# Nanobody mutations against a Fis family regulator

The target is a Fis family transcriptional regulator from Burkholderiaceae: MLLPLPASSAREVSLANHLTFAACKRDGSAHLVNELIRLVYVTFYVQEAGYGETDLIVYSRAEAALERCLGRAESGGVWQIEPQDAGLFEEILRQADRQLERAPCHRLFEARERVERFARSSRQSPLPSLTPED

The starting nanobody, numbered sequentially along its chain: QVQLVESGGGLVQVGGSLRLSCVVSGSVSFILYIGWYRQAPGKRREMVADIFFSGFKKYAGSVKGRFTISRDNAKKTSYLQMNNVKPEDTGVYYCRLLSSGDYWGQGTQVTVSS

The two are predicted to dock like this:
Amino acid sequence: MLLPLPASSAREVSLANHLTFAACKRDGSAHLVNELIRLVYVTFYVQEAGYGETDLIVYSRAEAALERCLGRAESGGVWQIEPQDAGLFEEILRQADRQLERAPCHRLFEARERVERFARSSRQSPLPSLTPED
Amino acid sequence: QVQLVESGGGLVQVGGSLRLSCVVSGSVSFILYIGWYRQAPGKRREMVADIFFSGFKKYAGSVKGRFTISRDNAKKTSYLQMNNVKPEDTGVYYCRLLSSGDYWGQGTQVTVSS
Repeated sequence: MLLPLPASSAREVSLANHLTFAACKRDGSAHLVNELIRLVYVTFYVQEAGYGETDLIVYSRAEAALERCLGRAESGGVWQIEPQDAGLFEEILRQADRQLERAPCHRLFEARERVERFARSSRQSPLPSLTPED
Repeated sequence: QVQLVESGGGLVQVGGSLRLSCVVSGSVSFILYIGWYRQAPGKRREMVADIFFSGFKKYAGSVKGRFTISRDNAKKTSYLQMNNVKPEDTGVYYCRLLSSGDYWGQGTQVTVSS
């Protein structure tokens, strides 16, 4: 618990994360978008705990991109991340991979638990509120 | 196994108010979206109001300033507060939930009379 995940476990989680994003670029689903927003929030929480240095605006813009994706899908469109937003998720995936390699297991588990508690609450997004010009 | 049950519909006079509830039962994962839709006789089902996982809300132009969507995730309930109702608000109101799946309720009738 005080050590990072074993390398094989970290690789499995990394692969699952990258496959989820790849699917959302082409032919996503409610389930895959749900997994992708969880990844964004877990990665943010692990960084808040001291493991990461991705610009906070990247997380906020990724959240907004998923909201736009959801908006299109609910009106009969496809569950697809727009090409102009792909770089945001690629950066978050790189950060998540560094966290899998470097963060102690208990920090990863705590972050996942924080996301589940947030999901059951009536609270607004855990991410900072940033203006579009920033 | 996931079920959505709308309630609070009924007869309301023009200019009046009504509060609809949507209760989610069953085991759901992270809720991405809750929406309220309505369908008048002979018309297509249309979005009225929705709320996204971040708390961002959207409203149809015809209800802006009159309707308010909210949620209480602890109670697994969404509310649609309908104020200053008009005859064109008449219809069956449906709740929609997006989580790991796409779920709809059976609807509750709202009738606006003068």

Every structure and outcome here is a computed prediction, and no binding has been measured.

## Step 1

Problem: The starting nanobody is the template, the best design so far. What does R96→N in CDR3 do?

Solution: The variant ranks worse and is set aside. R96 forms a salt bridge with target E74 and hydrogen-bonds to its backbone. Shorter, neutral asparagine cannot pair charges, which may explain why no reliable complex emerges.

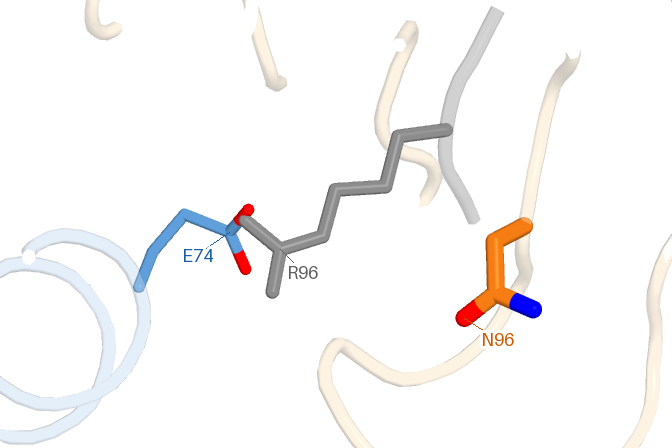
R96→N near target E74, with the old side chain gray, the new one orange and the target blue. Dashes in these pictures mark polar contacts in a single prediction; the text goes by what most predictions agree on, which may be fewer bonds.

## Step 2

Problem: How does L32→A in CDR1 fare alongside F52→L and K58→Q in CDR2?

Solution: The calculation disfavors the set. In the template, L32 rests against target A30, N34 and L70, F52 covers target E67, L70 and G71, and K58 grazes target E74. The variant's placement is uncertain. Less nonpolar cover around L70 is one possible cause.

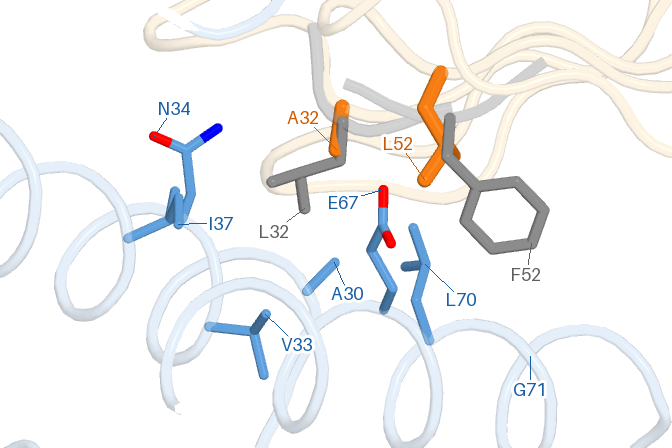
L32→A and F52→L, overlaid on the template's pose, near target A30, N34, E67 and L70.

## Step 3

Problem: What follows from Y33→W in CDR1?

Solution: The modelled interface improves greatly, and this becomes the template. Both rings lie against target L70 and E74, but the broader indole plausibly covers them better. Binder Y37 now packs against E74 and binder R71 hydrogen-bonds to the target's R123 backbone, while binder F30 and R96 give up some contacts.

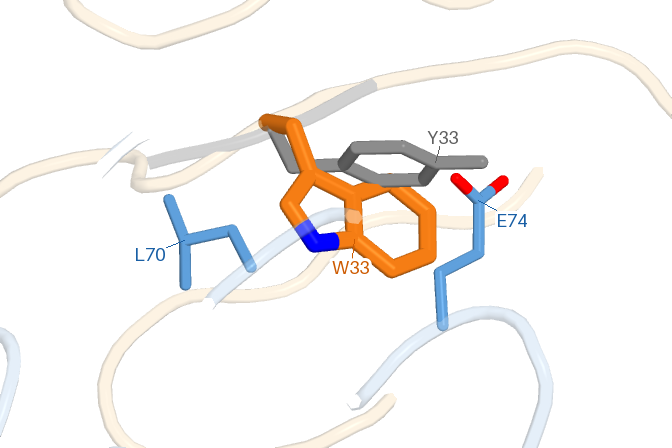
Y33→W beside target L70 and E74.

## Step 4

Problem: What happens with L32→V, D50→N and L98→W, one in each CDR?

Solution: The design ranks far worse. Asparagine removes the negative charge that D50 holds near target E74, but the other mutations resize leucines that touch the target, L32 at L70 and L98 at W79. With no dependable pose, their effects cannot be separated.

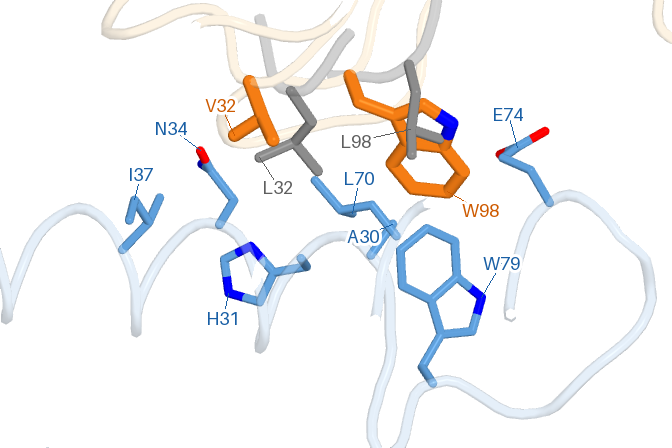
L32→V and L98→W near target A30, N34, L70 and W79.

## Step 5

Problem: How does F30→L in CDR1 perform with S54→G and G55→Q in CDR2?

Solution: The calculation strongly disfavors them and finds no convincing arrangement. F30 normally contacts target N34, I37 and A119, S54 hydrogen-bonds to target E67 and S125, and G55 brushes target Q124. Losing the serine hydroxyl or shifting the flexible glycine could unsettle CDR2.

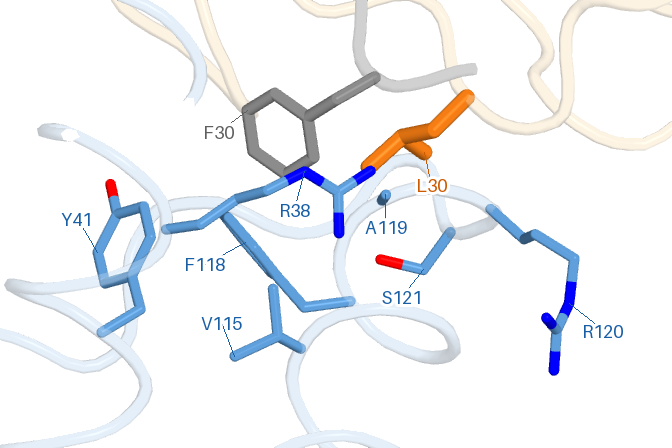
F30→L, overlaid on the template's pose, near target R38, Y41, F118 and A119.

## Step 6

Problem: What is the effect of D50→H in CDR2?

Solution: The ranking is essentially unchanged, so the template keeps D50. Histidine replaces a like-charge pairing with packing against target E74, and binder R96 forms a salt bridge there. Relieving the apparent repulsion brings no clear advantage.

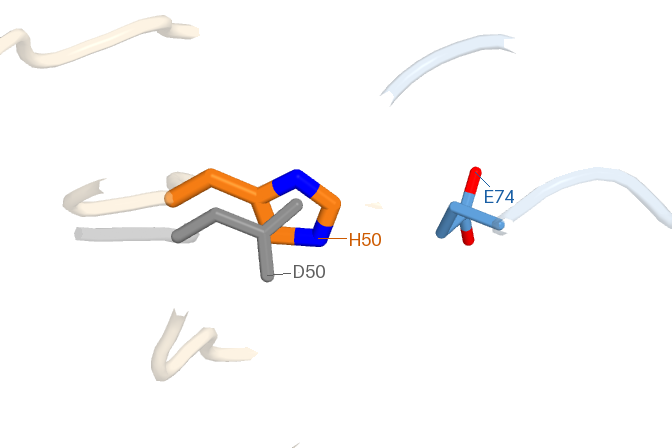
D50→H beside target E74.

## Step 7

Problem: How does F52→Y in CDR2 compare?

Solution: It ranks better and joins W33 in the template. The ring still lies on target E67 and L70, though no longer on G71. Its added hydroxyl can reach the acidic E74, and the new hydrogen bond there probably accounts for the gain.

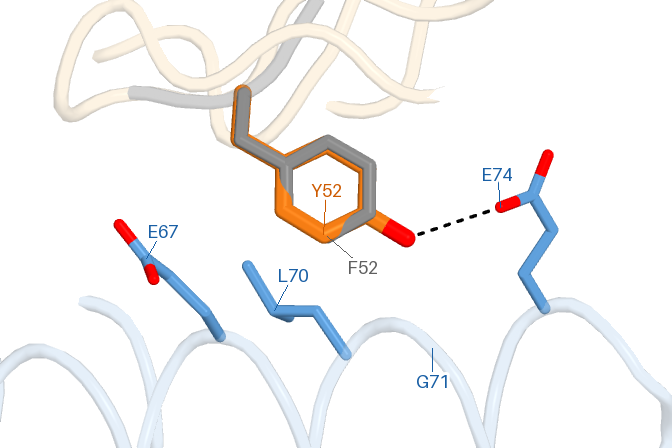
F52→Y with target E67, L70, G71 and E74.

## Step 8

Problem: What comes of F30→N and W33→N in CDR1 plus Y52→K in CDR2?

Solution: The modelled interface deteriorates sharply, leaving no trustworthy pose. F30 had covered target I37 and A119, while W33 and Y52 shared target L70. Polar replacements probably shield these nonpolar surfaces poorly, even if lysine suits the nearby acids.

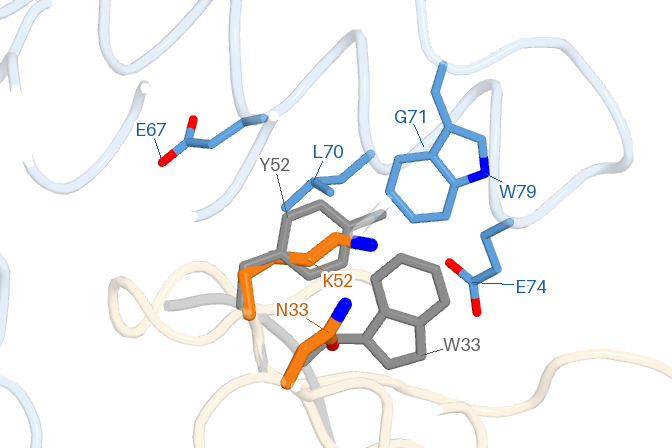
Y52→K and W33→N, overlaid on the template's pose, near target E67, L70 and E74.

## Step 9

Problem: Where do W33→L, F53→K and R96→Y, spanning the CDRs, leave the design?

Solution: It ranks far worse and has no settled position. R96 by now only skims target E74, whereas W33 covers target L70 and F53 spans target I37, Y41, E63, L66, E67 and L70. Removing those rings is the likelier cause.

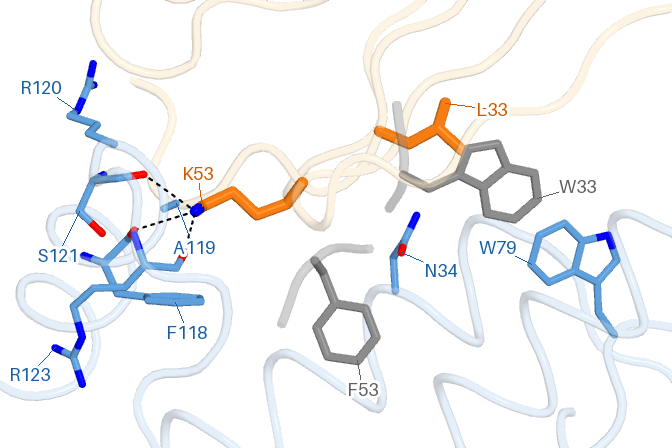
F53→K and W33→L with target N34, W79, F118 and A119.

## Step 10

Problem: What does S54→T in CDR2 do by itself?

Solution: The calculation disfavors it. Threonine keeps the hydrogen bond to target E67 and the packing on E63, but the backbone link to target S125 disappears. Binder Y52 shifts from E67 toward G71. The extra methyl may nudge the loop, though these mixed changes do not settle the cause.

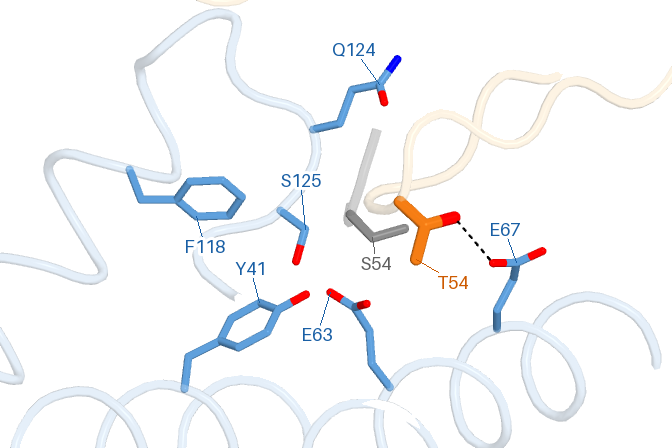
S54→T near target E63, E67 and S125.

## Step 11

Problem: How does Y52→H in CDR2 fare?

Solution: It ranks far worse, and the complex cannot be placed with confidence. Tyrosine packs on target E67 and L70 while reaching E74. Since phenylalanine also supports a complex, the smaller, more polar imidazole may simply offer too little nonpolar surface.

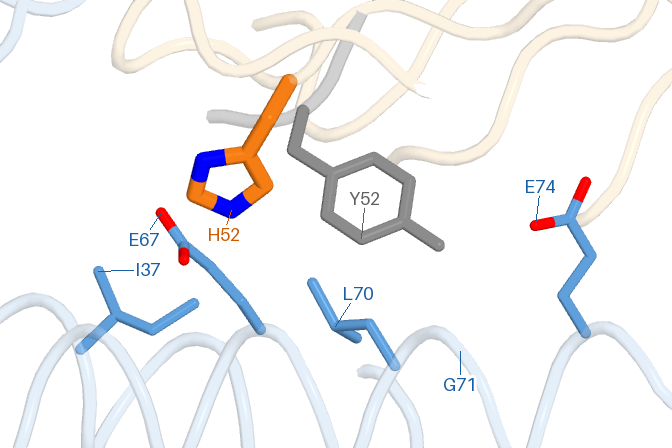
Y52→H, overlaid on the template's pose, near target E67, L70, G71 and E74.

## Step 12

Problem: What results from K58→R in CDR2?

Solution: The modelled interface deteriorates. Lysine lightly touches target G71 and E74, but arginine makes no lasting contact. Binder R96 engages E74, while L32 loses target A30 and W79, and W33 loses target L70. That lost packing may outweigh the new salt bridge.

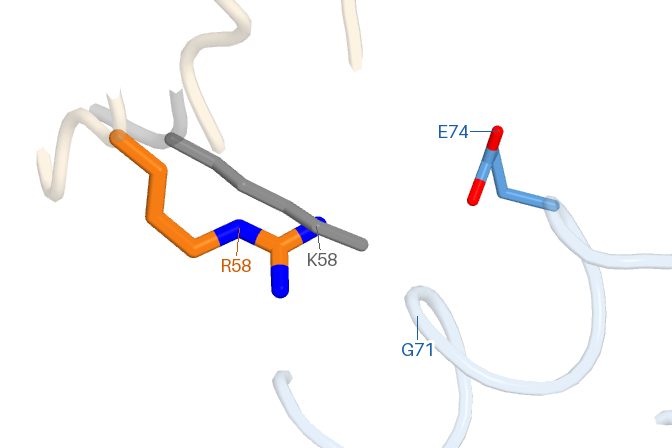
K58→R near target G71 and E74.

## Step 13

Problem: How do Y52→F, S54→T and F56→S, all in CDR2, work together?

Solution: They rank worse than the template. F52 lacks the hydrogen bond to target E74, and S56 swaps ring packing on target E67 for a hydrogen bond. T54 keeps the backbone link to target S125, so threonine does not always break it. Given step 7, the missing tyrosine hydroxyl probably contributes.

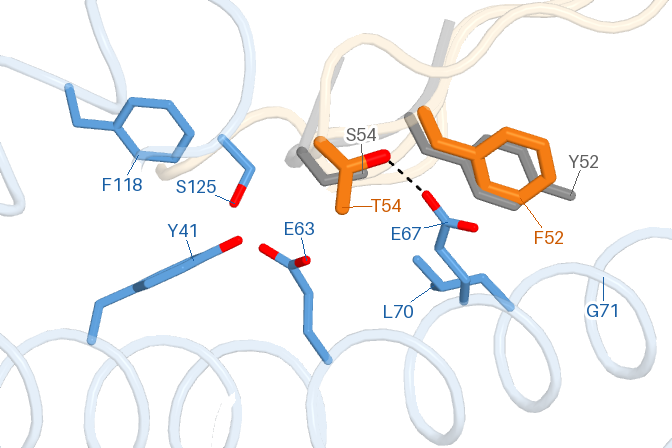
S54→T and Y52→F near target E63, E67, L70 and S125.

## Step 14

Problem: What is the outcome of L32→K in CDR1 with R96→Y and L98→K in CDR3?

Solution: The set is heavily disfavored and yields no credible complex. Both leucines touch target W79, and L32 also meets target A30, N34 and L70. Charged lysines probably suit this largely nonpolar patch poorly. The effect of replacing R96, marginal at target E74, is unresolved.

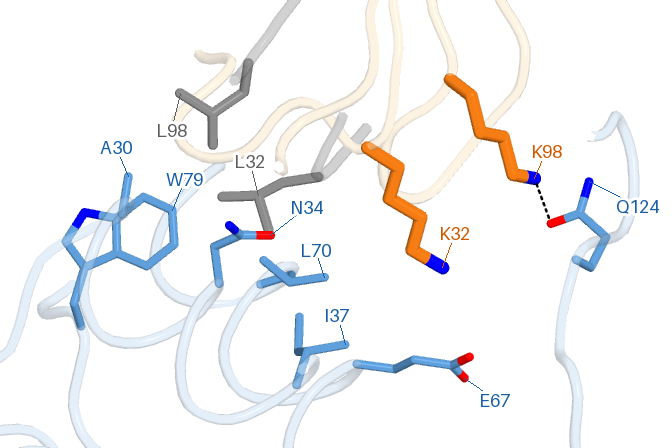
L32→K and L98→K near target A30, N34, L70 and W79.

## Step 15

Problem: What happens when F30→A in CDR1 accompanies Y52→R and G55→H in CDR2?

Solution: The modelled interface deteriorates markedly. Binder A30 only grazes target N34, abandoning I37, R38 and A119. R52 keeps target E67 but loses L70 and E74. H55 gains packing on target F118, A119 and R123 and hydrogen bonds to the target backbone, apparently too little compensation.

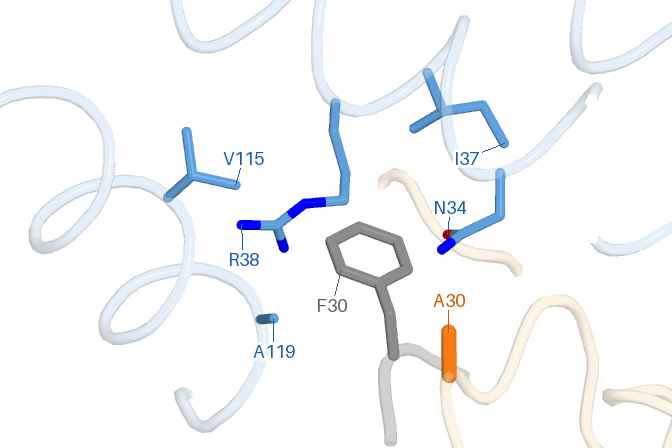
F30→A near target N34, I37, R38 and A119.

## Step 16

Problem: How do the CDR2 mutations Y52→V, F53→Y and F56→L compare?

Solution: The variant ranks far worse, with its pose in doubt. Valine and leucine remove rings that rest on target E67, and tyrosine adds a hydroxyl where F53 meets target I37, L66 and L70. Any of these could disrupt the fit.

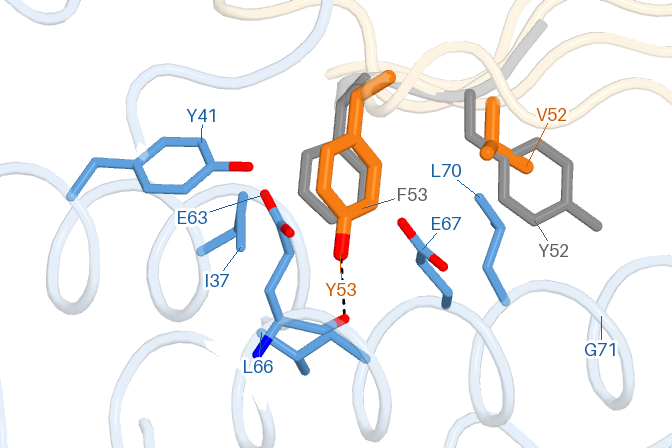
F53→Y and Y52→V near target I37, Y41, L66, E67 and L70.

## Step 17

Problem: What do F30→L, S54→T and L98→V, one per CDR, do together?

Solution: The calculation favors them, and all enter the template. L30 keeps target I37 and A119, trades R38 for F118, and hydrogen-bonds through its backbone to target N34. T54 holds target E67, while V98 only brushes target A30 and W79. Binder M47 and D50 gain packing on target E74. No mutation can take sole credit, and since S54→T alone ranks worse, context appears to matter.

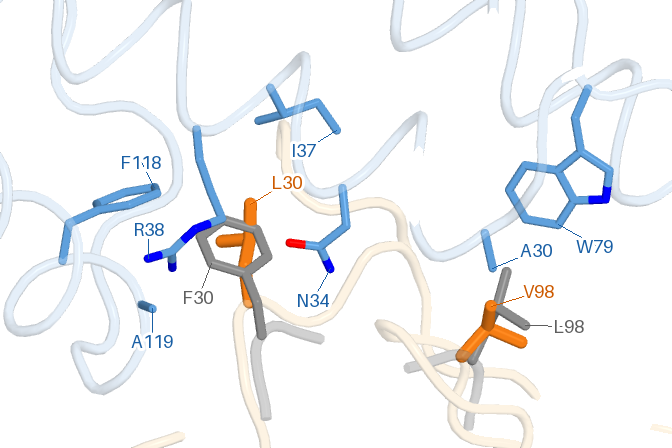
F30→L and L98→V near target N34, I37, W79, F118 and A119.

## Step 18

Problem: How do F53→R and F56→V in CDR2 perform with S100→G in CDR3?

Solution: The design ranks far worse and is dropped. R53 forms salt bridges with target E63 and E67 but loses I37 and L66. V56 lets go of E67, and G100 only skims target H31 and N34. Charge pairing seemingly cannot make up for the lost packing.

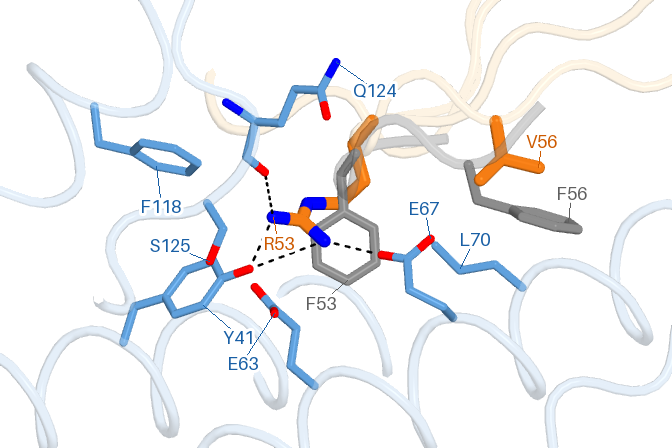
F53→R and F56→V near target Y41, E63, E67 and L70.

## What this target wants

The best design comes from step 17 and carries F30→L, Y33→W, F52→Y, S54→T and L98→V. It ranks far better than the start, with a confidently predicted interface.

Its sequence is: QVQLVESGGGLVQVGGSLRLSCVVSGSVSLILWIGWYRQAPGKRREMVADIYFTGFKKYAGSVKGRFTISRDNAKKTSYLQMNNVKPEDTGVYYCRLVSSGDYWGQGTQVTVSS

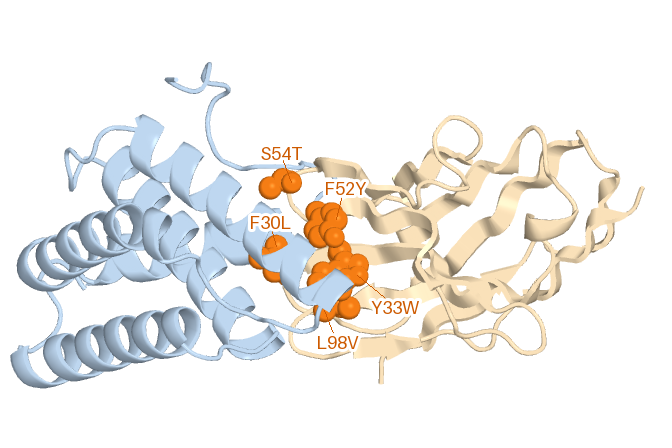
The final complex, with the target pale blue, the binder pale orange and the mutated side chains as orange spheres.

The predictions favor nonpolar cover over the target's helices around I37, L66 and L70. Binder W33 and Y52 have the clearest support, each from a single mutation, although Y52's hydrogen bond to target E74 is absent from the final model. Evidence from combined mutations suggests keeping F53, F56 and L32, with leucine or phenylalanine at position 30 facing target I37 and A119.

Around this core, the models favor a small hydroxyl side chain at binder position 54 for target E67. Binder Y37 and K58 provide a hydrogen bond and a salt bridge to target E74, and framework N73 holds the target's S121 backbone.

The calculations argue against H52, R58 and N96 in the binder, and against combinations that put charged or very small side chains on the nonpolar core, even when new salt bridges or hydrogen bonds form.